# Reading a minibinder interface one swap at a time

The target is the transcription regulator TrmB N-terminal domain-containing protein from Sulfolobaceae.

Target sequence, possibly one domain of the protein: MEREFLERFTLSELILVLLSKQCMTLEELEEKTGTKKNVLLVYLTRLSKRGLITRKWRKIAGIKVREYCLKYRDELA

Starting minibinder: SIPDELERFIYRQTTSAEIARIFRRMLQKFRGMTEAEVRAFFDALGAEGDGLIAQIERFALRYFRELNQ

The predicted pose of the binder on its target:
């Protein structure tokens, strides 16, 4: 991940831009941001409590993993 | 204005004024970057084809071109 983006943009901003592309797992966000998972979880929890993102399940190799998504209009069931 | 258009567009997509304002503010953070640098930012994030991120890139490029006229 290019650290120059973190000098210009906050981690929250980068997370939201990444999620505007697609839903992502914690592992994918770690790889894209270069930020440790425990730090990401703090930010993701805060963003979720603010209603900016949602959490969903994705199957990888038959295993459900948590993924994070930007909250879109009419996203609810 | 282009920032206003982006803010309205993101609000329509997310129903979140906070997300819309965050992306509007991010346009200001591209000031001082070249067009090539803006394109490189979105390419590094994988902004291609469809999706909200691709639309955000289009707004960013339109804004920079307007400012440089």
């Amino acid at each position: 991940m290019e650290r120059e983006f973190l000098e210009r943009f906050t981690l929250s901003e980068l997370i939201l831009v990444l999620l505007s592309k697609q839903c992502m797992t914690l592992e994918e966000l770690e790889e894209k941001t270069g930020t440790k998972k425990n730090v990401l979880l703090v930010y993701l929890t805060r963003l979720s409590k603010r209603g900016l993102i949602t959490r969903k399940w994705r199957k990888i190799a038959g295993i459900k993993v948590r993924e994070y998504c930007l909250k879109y209009r009419d996203e609810l069931a | 204005s282009i920032p206003d258009e982006l803010e309205r567009f993101i609000y329509r997509q997310t129903t979140s004024a906070e997300i819309a304002r965050i992306f509007r503010r991010m346009l200001q953070k591209f000031r001082g970057m070249t067009e090539a640098e803006v394109r490189a930012f979105f390419d590094a994030l994988g902004a291609e084809g469809d999706g909200l991120i691709a639309q955000i890139e289009r707004f960013a490029l339109r804004y920079f071109r307007e400012l440089n006229q």

All structures and binding outcomes here are predictions from computer modelling, and none has been measured.

## 1. F to V at position 30

Problem: Is swapping F to V at binder position 30 predicted to compromise binding relative to the starting design?

Solution: Yes, severely, so the start remains the incumbent, the best design so far. F30, in the binder's second helix, rests against target F9. With valine, no reliable bound arrangement emerges. The short, branched side chain may be unable to reach that aromatic ring.

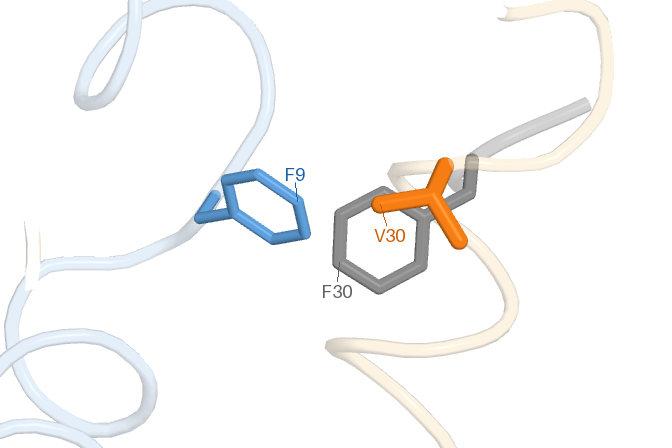
F to V at position 30, overlaid on the earlier design's pose, with the old side chain gray, the new one orange and target F9 blue. These views use one predicted model apiece and draw its polar contacts as dashes; a bond that most other predictions lack is treated as absent in the text.

## 2. F to Y at position 23

Problem: Does F to Y at position 23 weaken predicted binding?

Solution: It does, and F23 stays. This helix 2 ring lies against target L16 and V17. Tyrosine keeps the V17 contact and hydrogen bonds to target S20 and the L16 backbone, but packing against L16 is lost, and binder I53 leaves V17. The new bonds apparently fail to repay the lost nonpolar contact.

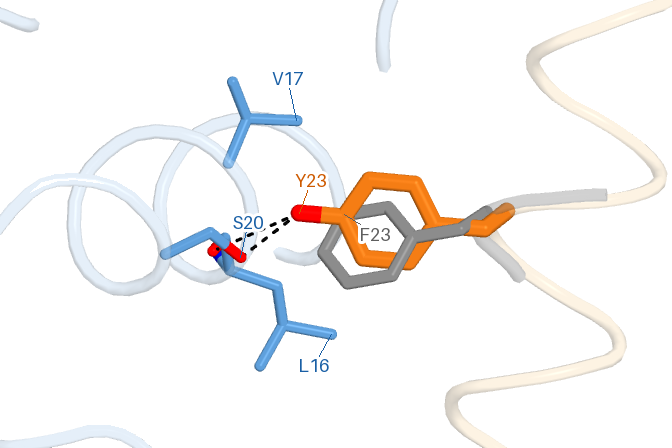
F to Y at position 23, beside target L16, V17 and S20.

## 3. E to W at position 18

Problem: Should a candidate with E to W at position 18 be expected to bind worse than the incumbent?

Solution: Yes, worse, so it is set aside. E18 in helix 2 forms a salt bridge with target R50 and touches target L52. Tryptophan contacts both but carries no charge, which suggests that extra surface cannot replace the ion pair.

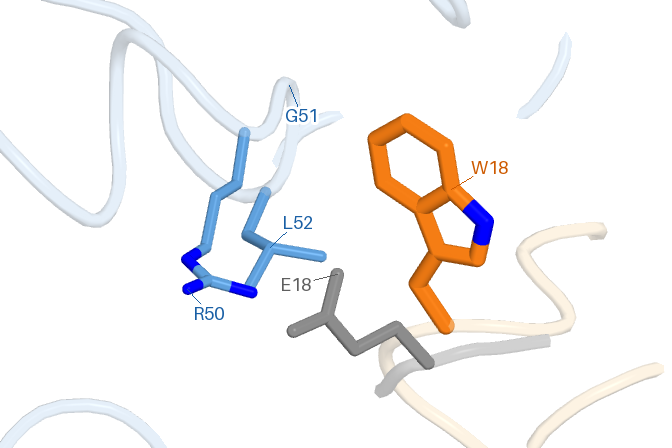
E to W at position 18, with target R50, G51 and L52.

## 4. I to Y at position 53

Problem: Does I to Y at position 53 compromise modelled binding?

Solution: No, it roughly matches the incumbent, which keeps its place. I53 in helix 4 touches target V17, S20 and K21, and its backbone hydrogen bonds to that of S20. Tyrosine retains all but the S20 packing. New backbone hydrogen bonds, from binder R31 to target R8 and binder A47 to target K21, may offset that loss.

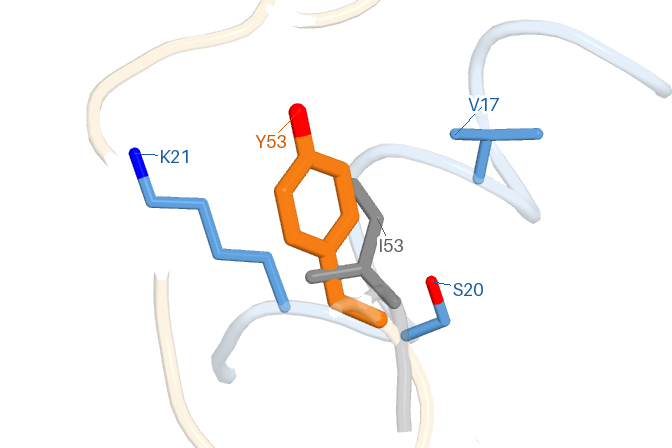
I to Y at position 53, near target V17, S20 and K21.

## 5. F to M at position 30

Problem: Does F to M at position 30 weaken computed binding?

Solution: No, it strengthens it, and M30 is carried forward. Both side chains lean on target F9, so the contacts alone do not explain the gain. Methionine is long and flexible, and may settle against the ring more comfortably than phenylalanine while offering reach that valine lacks.

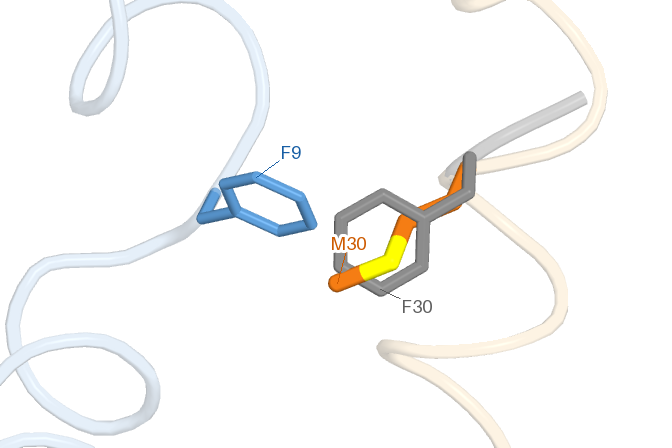
F to M at position 30, next to target F9.

## 6. L to Y at position 52

Problem: Should we expect L to Y at binder position 52 to give poorer binding than the incumbent?

Solution: Yes, far poorer, and leucine stays. Binder L52 in helix 4 sits against target S20 and Y72, whereas tyrosine keeps only S20. Neighbouring binder I53 loses both its backbone hydrogen bond and its packing with S20. The larger ring probably displaces this stretch, outweighing new contacts from binder F23 to target S20 and binder G46 to target K21.

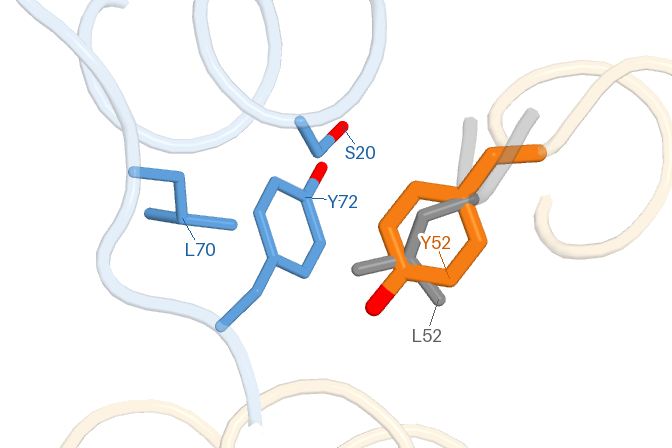
L to Y at binder position 52, with target S20, L70 and Y72.

## 7. L to K at position 52

Problem: Is L to K at binder position 52 predicted to compromise binding?

Solution: Yes, greatly, and the incumbent stands. Lysine only grazes target S20 and Y72, where leucine fits closely. Binder F23 gains contact with S20, but the backbone bond between binder I53 and S20 disappears again. A charged tip seems ill suited to a spot that accommodates a compact hydrocarbon.

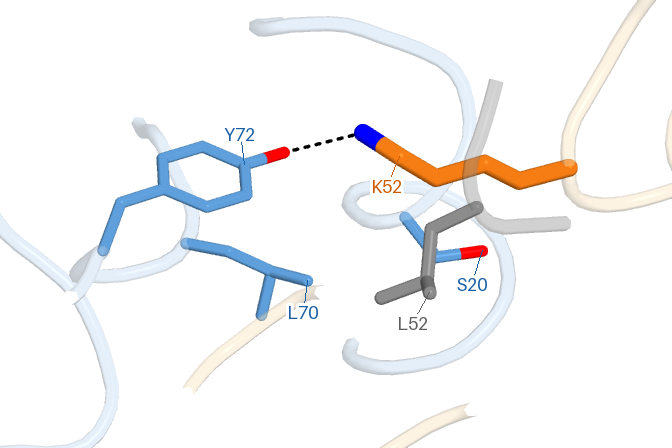
L to K at binder position 52, with target S20, L70 and Y72.

## 8. I to E at position 56

Problem: Does I to E at position 56 weaken modelled binding?

Solution: Yes, sharply, so I56 is retained. This helix 4 residue merely brushes target S20, yet the glutamate candidate cannot be placed on the target with confidence. So light a contact explains little. Perhaps the charge is costly to bury, or it disturbs the packing of the binder's own helices.

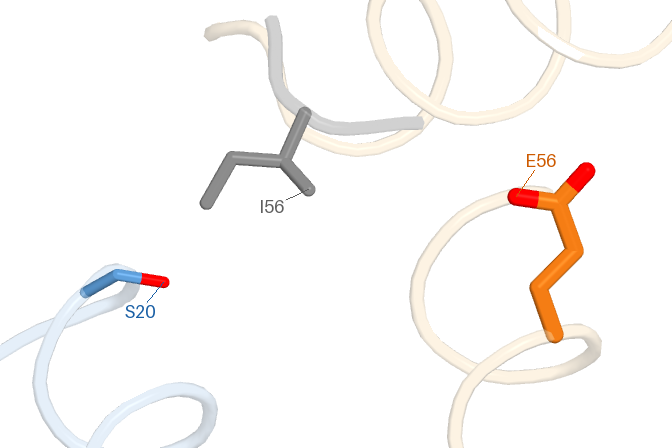
I to E at position 56, overlaid on the earlier design's pose near target S20.

## 9. E to Y at position 18

Problem: Is a candidate with E to Y at position 18 expected to bind worse than the incumbent?

Solution: Yes, worse, and E18 stays. Like tryptophan, tyrosine touches target R50 and L52 but gives up the salt bridge. Binder I19 also loses target L70, although binder I22 gains target E13 and binder K29 gains a hydrogen bond to the target R8 backbone. Both aromatic swaps point to the value of a negative charge here.

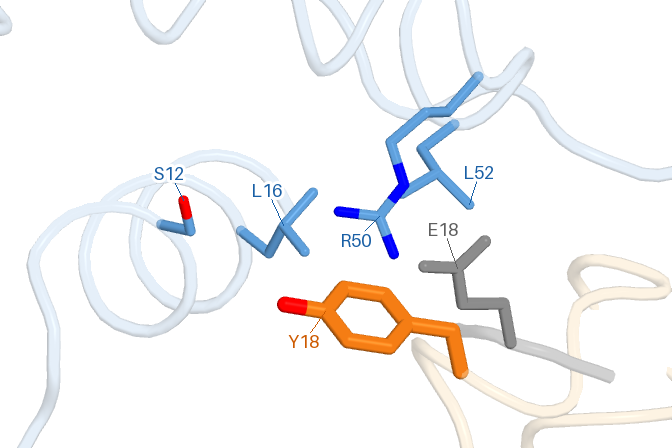
E to Y at position 18, among target S12, L16, R50 and L52.

## 10. R to N at position 12

Problem: Does R to N at position 12 compromise predicted binding?

Solution: No, the two designs are about level, and the swap is not adopted. R12 in helix 1 makes a backbone hydrogen bond with target R73, while asparagine has no lasting target contact. That bond appears to contribute little.

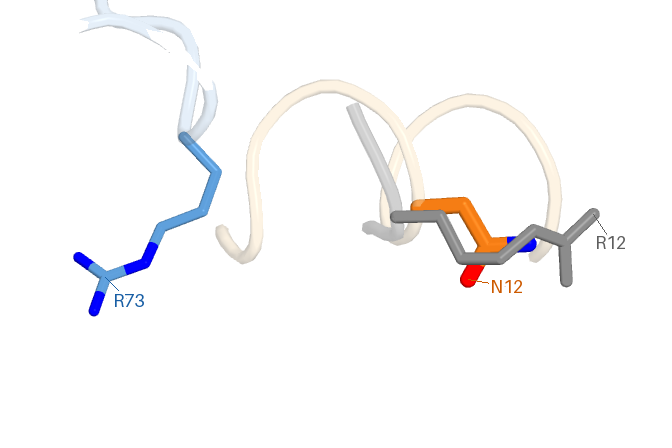
R to N at position 12, with target R73.

## 11. I to L at position 53

Problem: Does I to L at position 53 weaken computed binding?

Solution: No, it improves it, and this candidate becomes the incumbent. Leucine keeps the backbone bond to target S20 and the contact with K21, while giving up isoleucine's packing against V17 and S20. Binder F23 now reaches S20. Moving the side chain's branch away from the backbone may let the surrounding residues fit better.

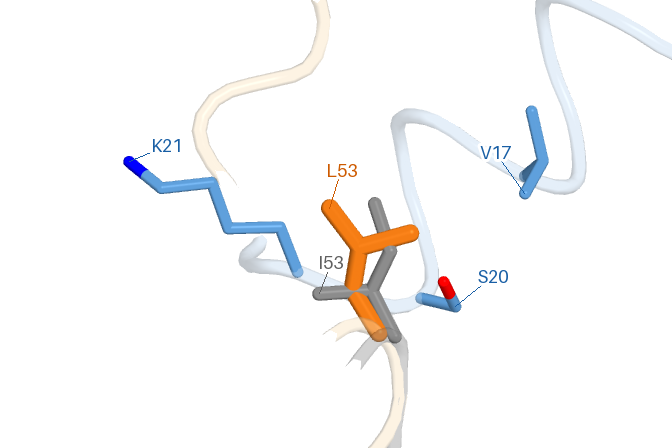
I to L at position 53, near target V17, S20 and K21.

## 12. M to V at position 30

Problem: With L53 in place, should we expect M to V at position 30 to worsen binding?

Solution: Yes, by a wide margin, so M30 remains. Methionine rests on target F9, whereas valine again leaves the complex without a dependable arrangement. Seeing this in a second background supports the idea that position 30 needs reach.

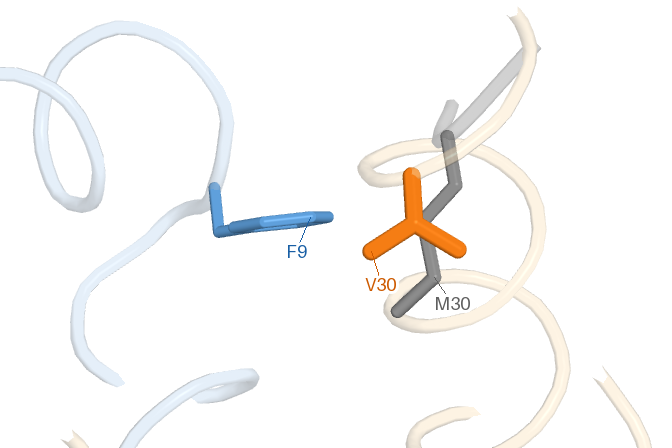
M to V at position 30, overlaid on the earlier design's pose beside target F9.

## 13. F to W at position 41

Problem: Does F to W at position 41 compromise modelled binding?

Solution: Yes, and the swap is dropped. F41 in helix 3 nestles among target F5, F9 and L14. Tryptophan keeps the two aromatic partners but loses L14. Binder I19, F23 and A44 also part from target L70, S20 and F5, respectively, suggesting that the larger ring shifts how the binder sits.

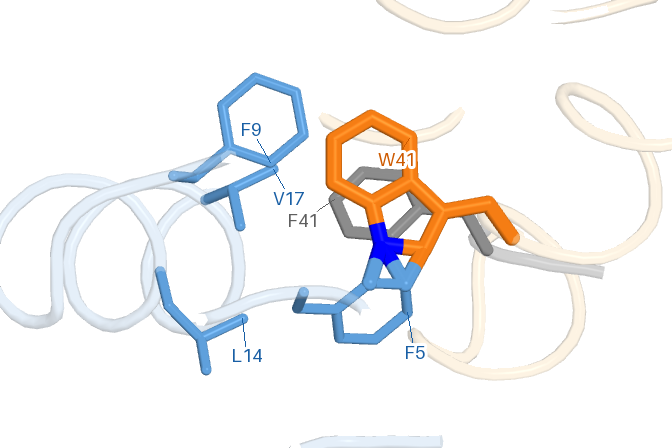
F to W at position 41, among target F5, F9, L14 and V17.

## 14. F to A at position 41

Problem: Does F to A at position 41 weaken predicted binding?

Solution: It does, and F41 stays. Of phenylalanine's partners, alanine keeps only target F5, and the same outlying contacts vanish as with tryptophan. Binder M30 and M33 now touch F5, perhaps partly filling the gap. Binder E37 also comes close to target E4, where like charges may repel.

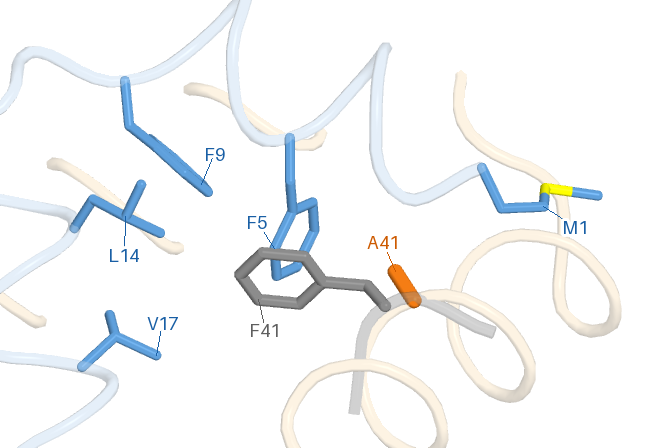
F to A at position 41, with target M1, F5, F9, L14 and V17.

## 15. G to A at position 32

Problem: Should the candidate with G to A at position 32 be expected to bind worse than the incumbent?

Solution: No, about the same, and G32 is kept. Either residue in this loop only skims target R8. Binder M33 gains target F9 and binder E37 forms a salt bridge with R8, while binder K29 loses its backbone bond to R8. These changes may roughly cancel.

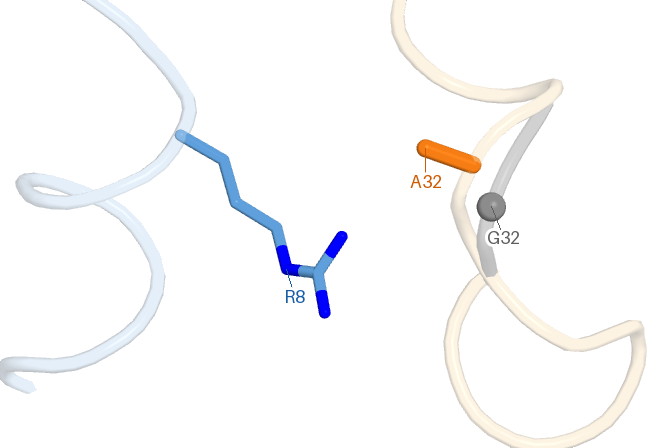
G to A at binder position 32, beside target R8.

## 16. L to A at position 52

Problem: Does L to A at binder position 52 compromise computed binding?

Solution: Yes, so leucine remains. Alanine scarcely reaches target S20 and loses Y72. Elsewhere, binder M33 gains target F9 and binder A44 loses target F5. The penalty is milder than with tyrosine or lysine, possibly because the neighbouring backbone bond to S20 survives, though those swaps were made on an earlier incumbent.

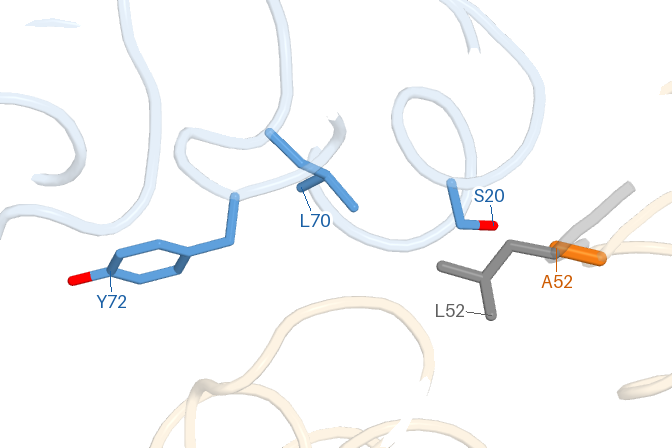
L to A at binder position 52, with target S20, L70 and Y72.

## 17. F to L at position 41

Problem: Does F to L at position 41 weaken modelled binding?

Solution: Yes, drastically, and the incumbent holds. Leucine touches target F5 but misses F9 and L14, while binder F23 and A44 lose target S20 and F5, respectively. Nonpolar character alone seems insufficient here. The contacts do not settle why leucine fares worse than the smaller alanine.

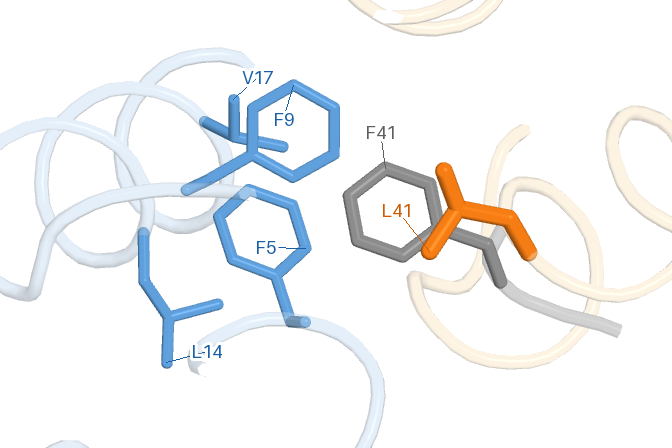
F to L at position 41, among target F5, F9, L14 and V17.

## 18. M to I at position 26

Problem: Is a candidate with M to I at position 26 predicted to bind worse than the incumbent?

Solution: No, about equally well, and M26 stays. From helix 2, both side chains contact target F9, E13 and V17, and the swap also brings binder F41 against V17. This site appears to accept either nonpolar shape.

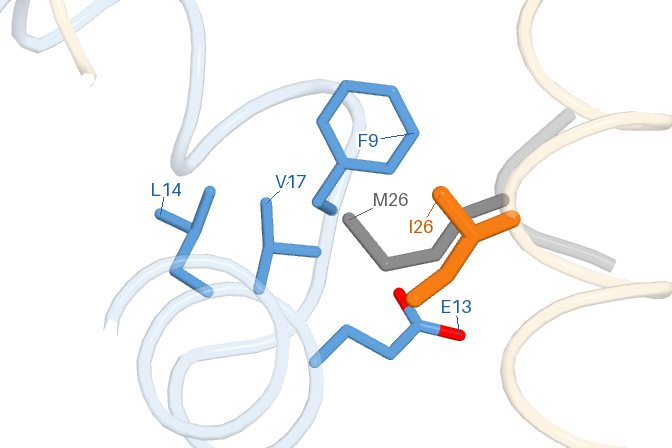
M to I at position 26, with target F9, E13, L14 and V17.

## 19. F to V at position 64

Problem: Does F to V at position 64 compromise predicted binding?

Solution: No, it is an improvement, and V64 is carried forward. Neither residue at this helix 4 position has a persistent target contact, so direct contacts do not explain the result. An effect on the binder's own helix packing is one possibility.

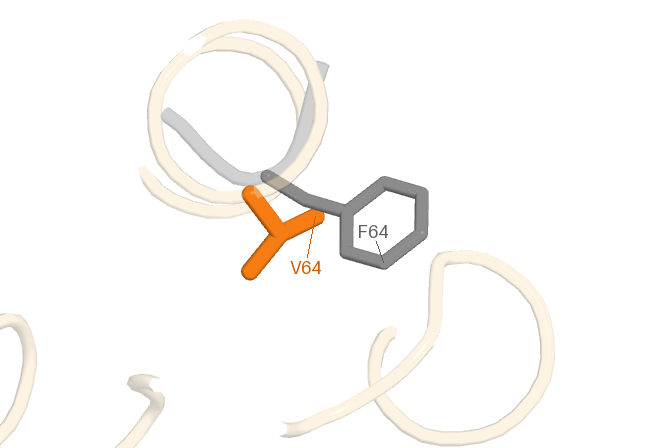
F to V at position 64, with no target residue close enough to draw.

## What the target wants

The best design overall combines F to M at position 30, I to L at position 53 and F to V at position 64. It is predicted to bind far better than the start, with a confidently modelled interface.

Final sequence: SIPDELERFIYRQTTSAEIARIFRRMLQKMRGMTEAEVRAFFDALGAEGDGLLAQIERFALRYVRELNQ

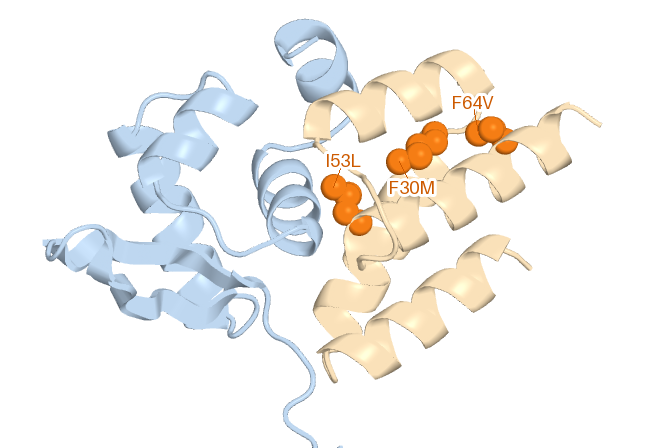
The whole final complex, with the target pale blue, the binder pale orange and the side chains that differ from the start as orange spheres.

The predictions favor close nonpolar packing over the target surface formed by F5, F9, L14, L16 and V17. On the binder, that means phenylalanine at 41, phenylalanine over tyrosine at 23, methionine or isoleucine at 26, and a long side chain at 30, where methionine does best. Beside target S20 and K21, they favor leucine at binder positions 52 and 53, with isoleucine over glutamate at 56. Away from the interface, valine is preferred to phenylalanine at 64.

Polar contacts border this patch. Binder E18 pairs with target R50 and outperforms both aromatic replacements. The final model also pairs binder K29 with target E13 and joins the backbones of binder Q13 and target R73, although no swap tests those positions.

The predictions argue against valine at binder position 30, charge at 52 or 56, a bulky ring or tiny side chain at 52, and trading the salt bridge at 18 or the packing at 23 and 41 for other contacts.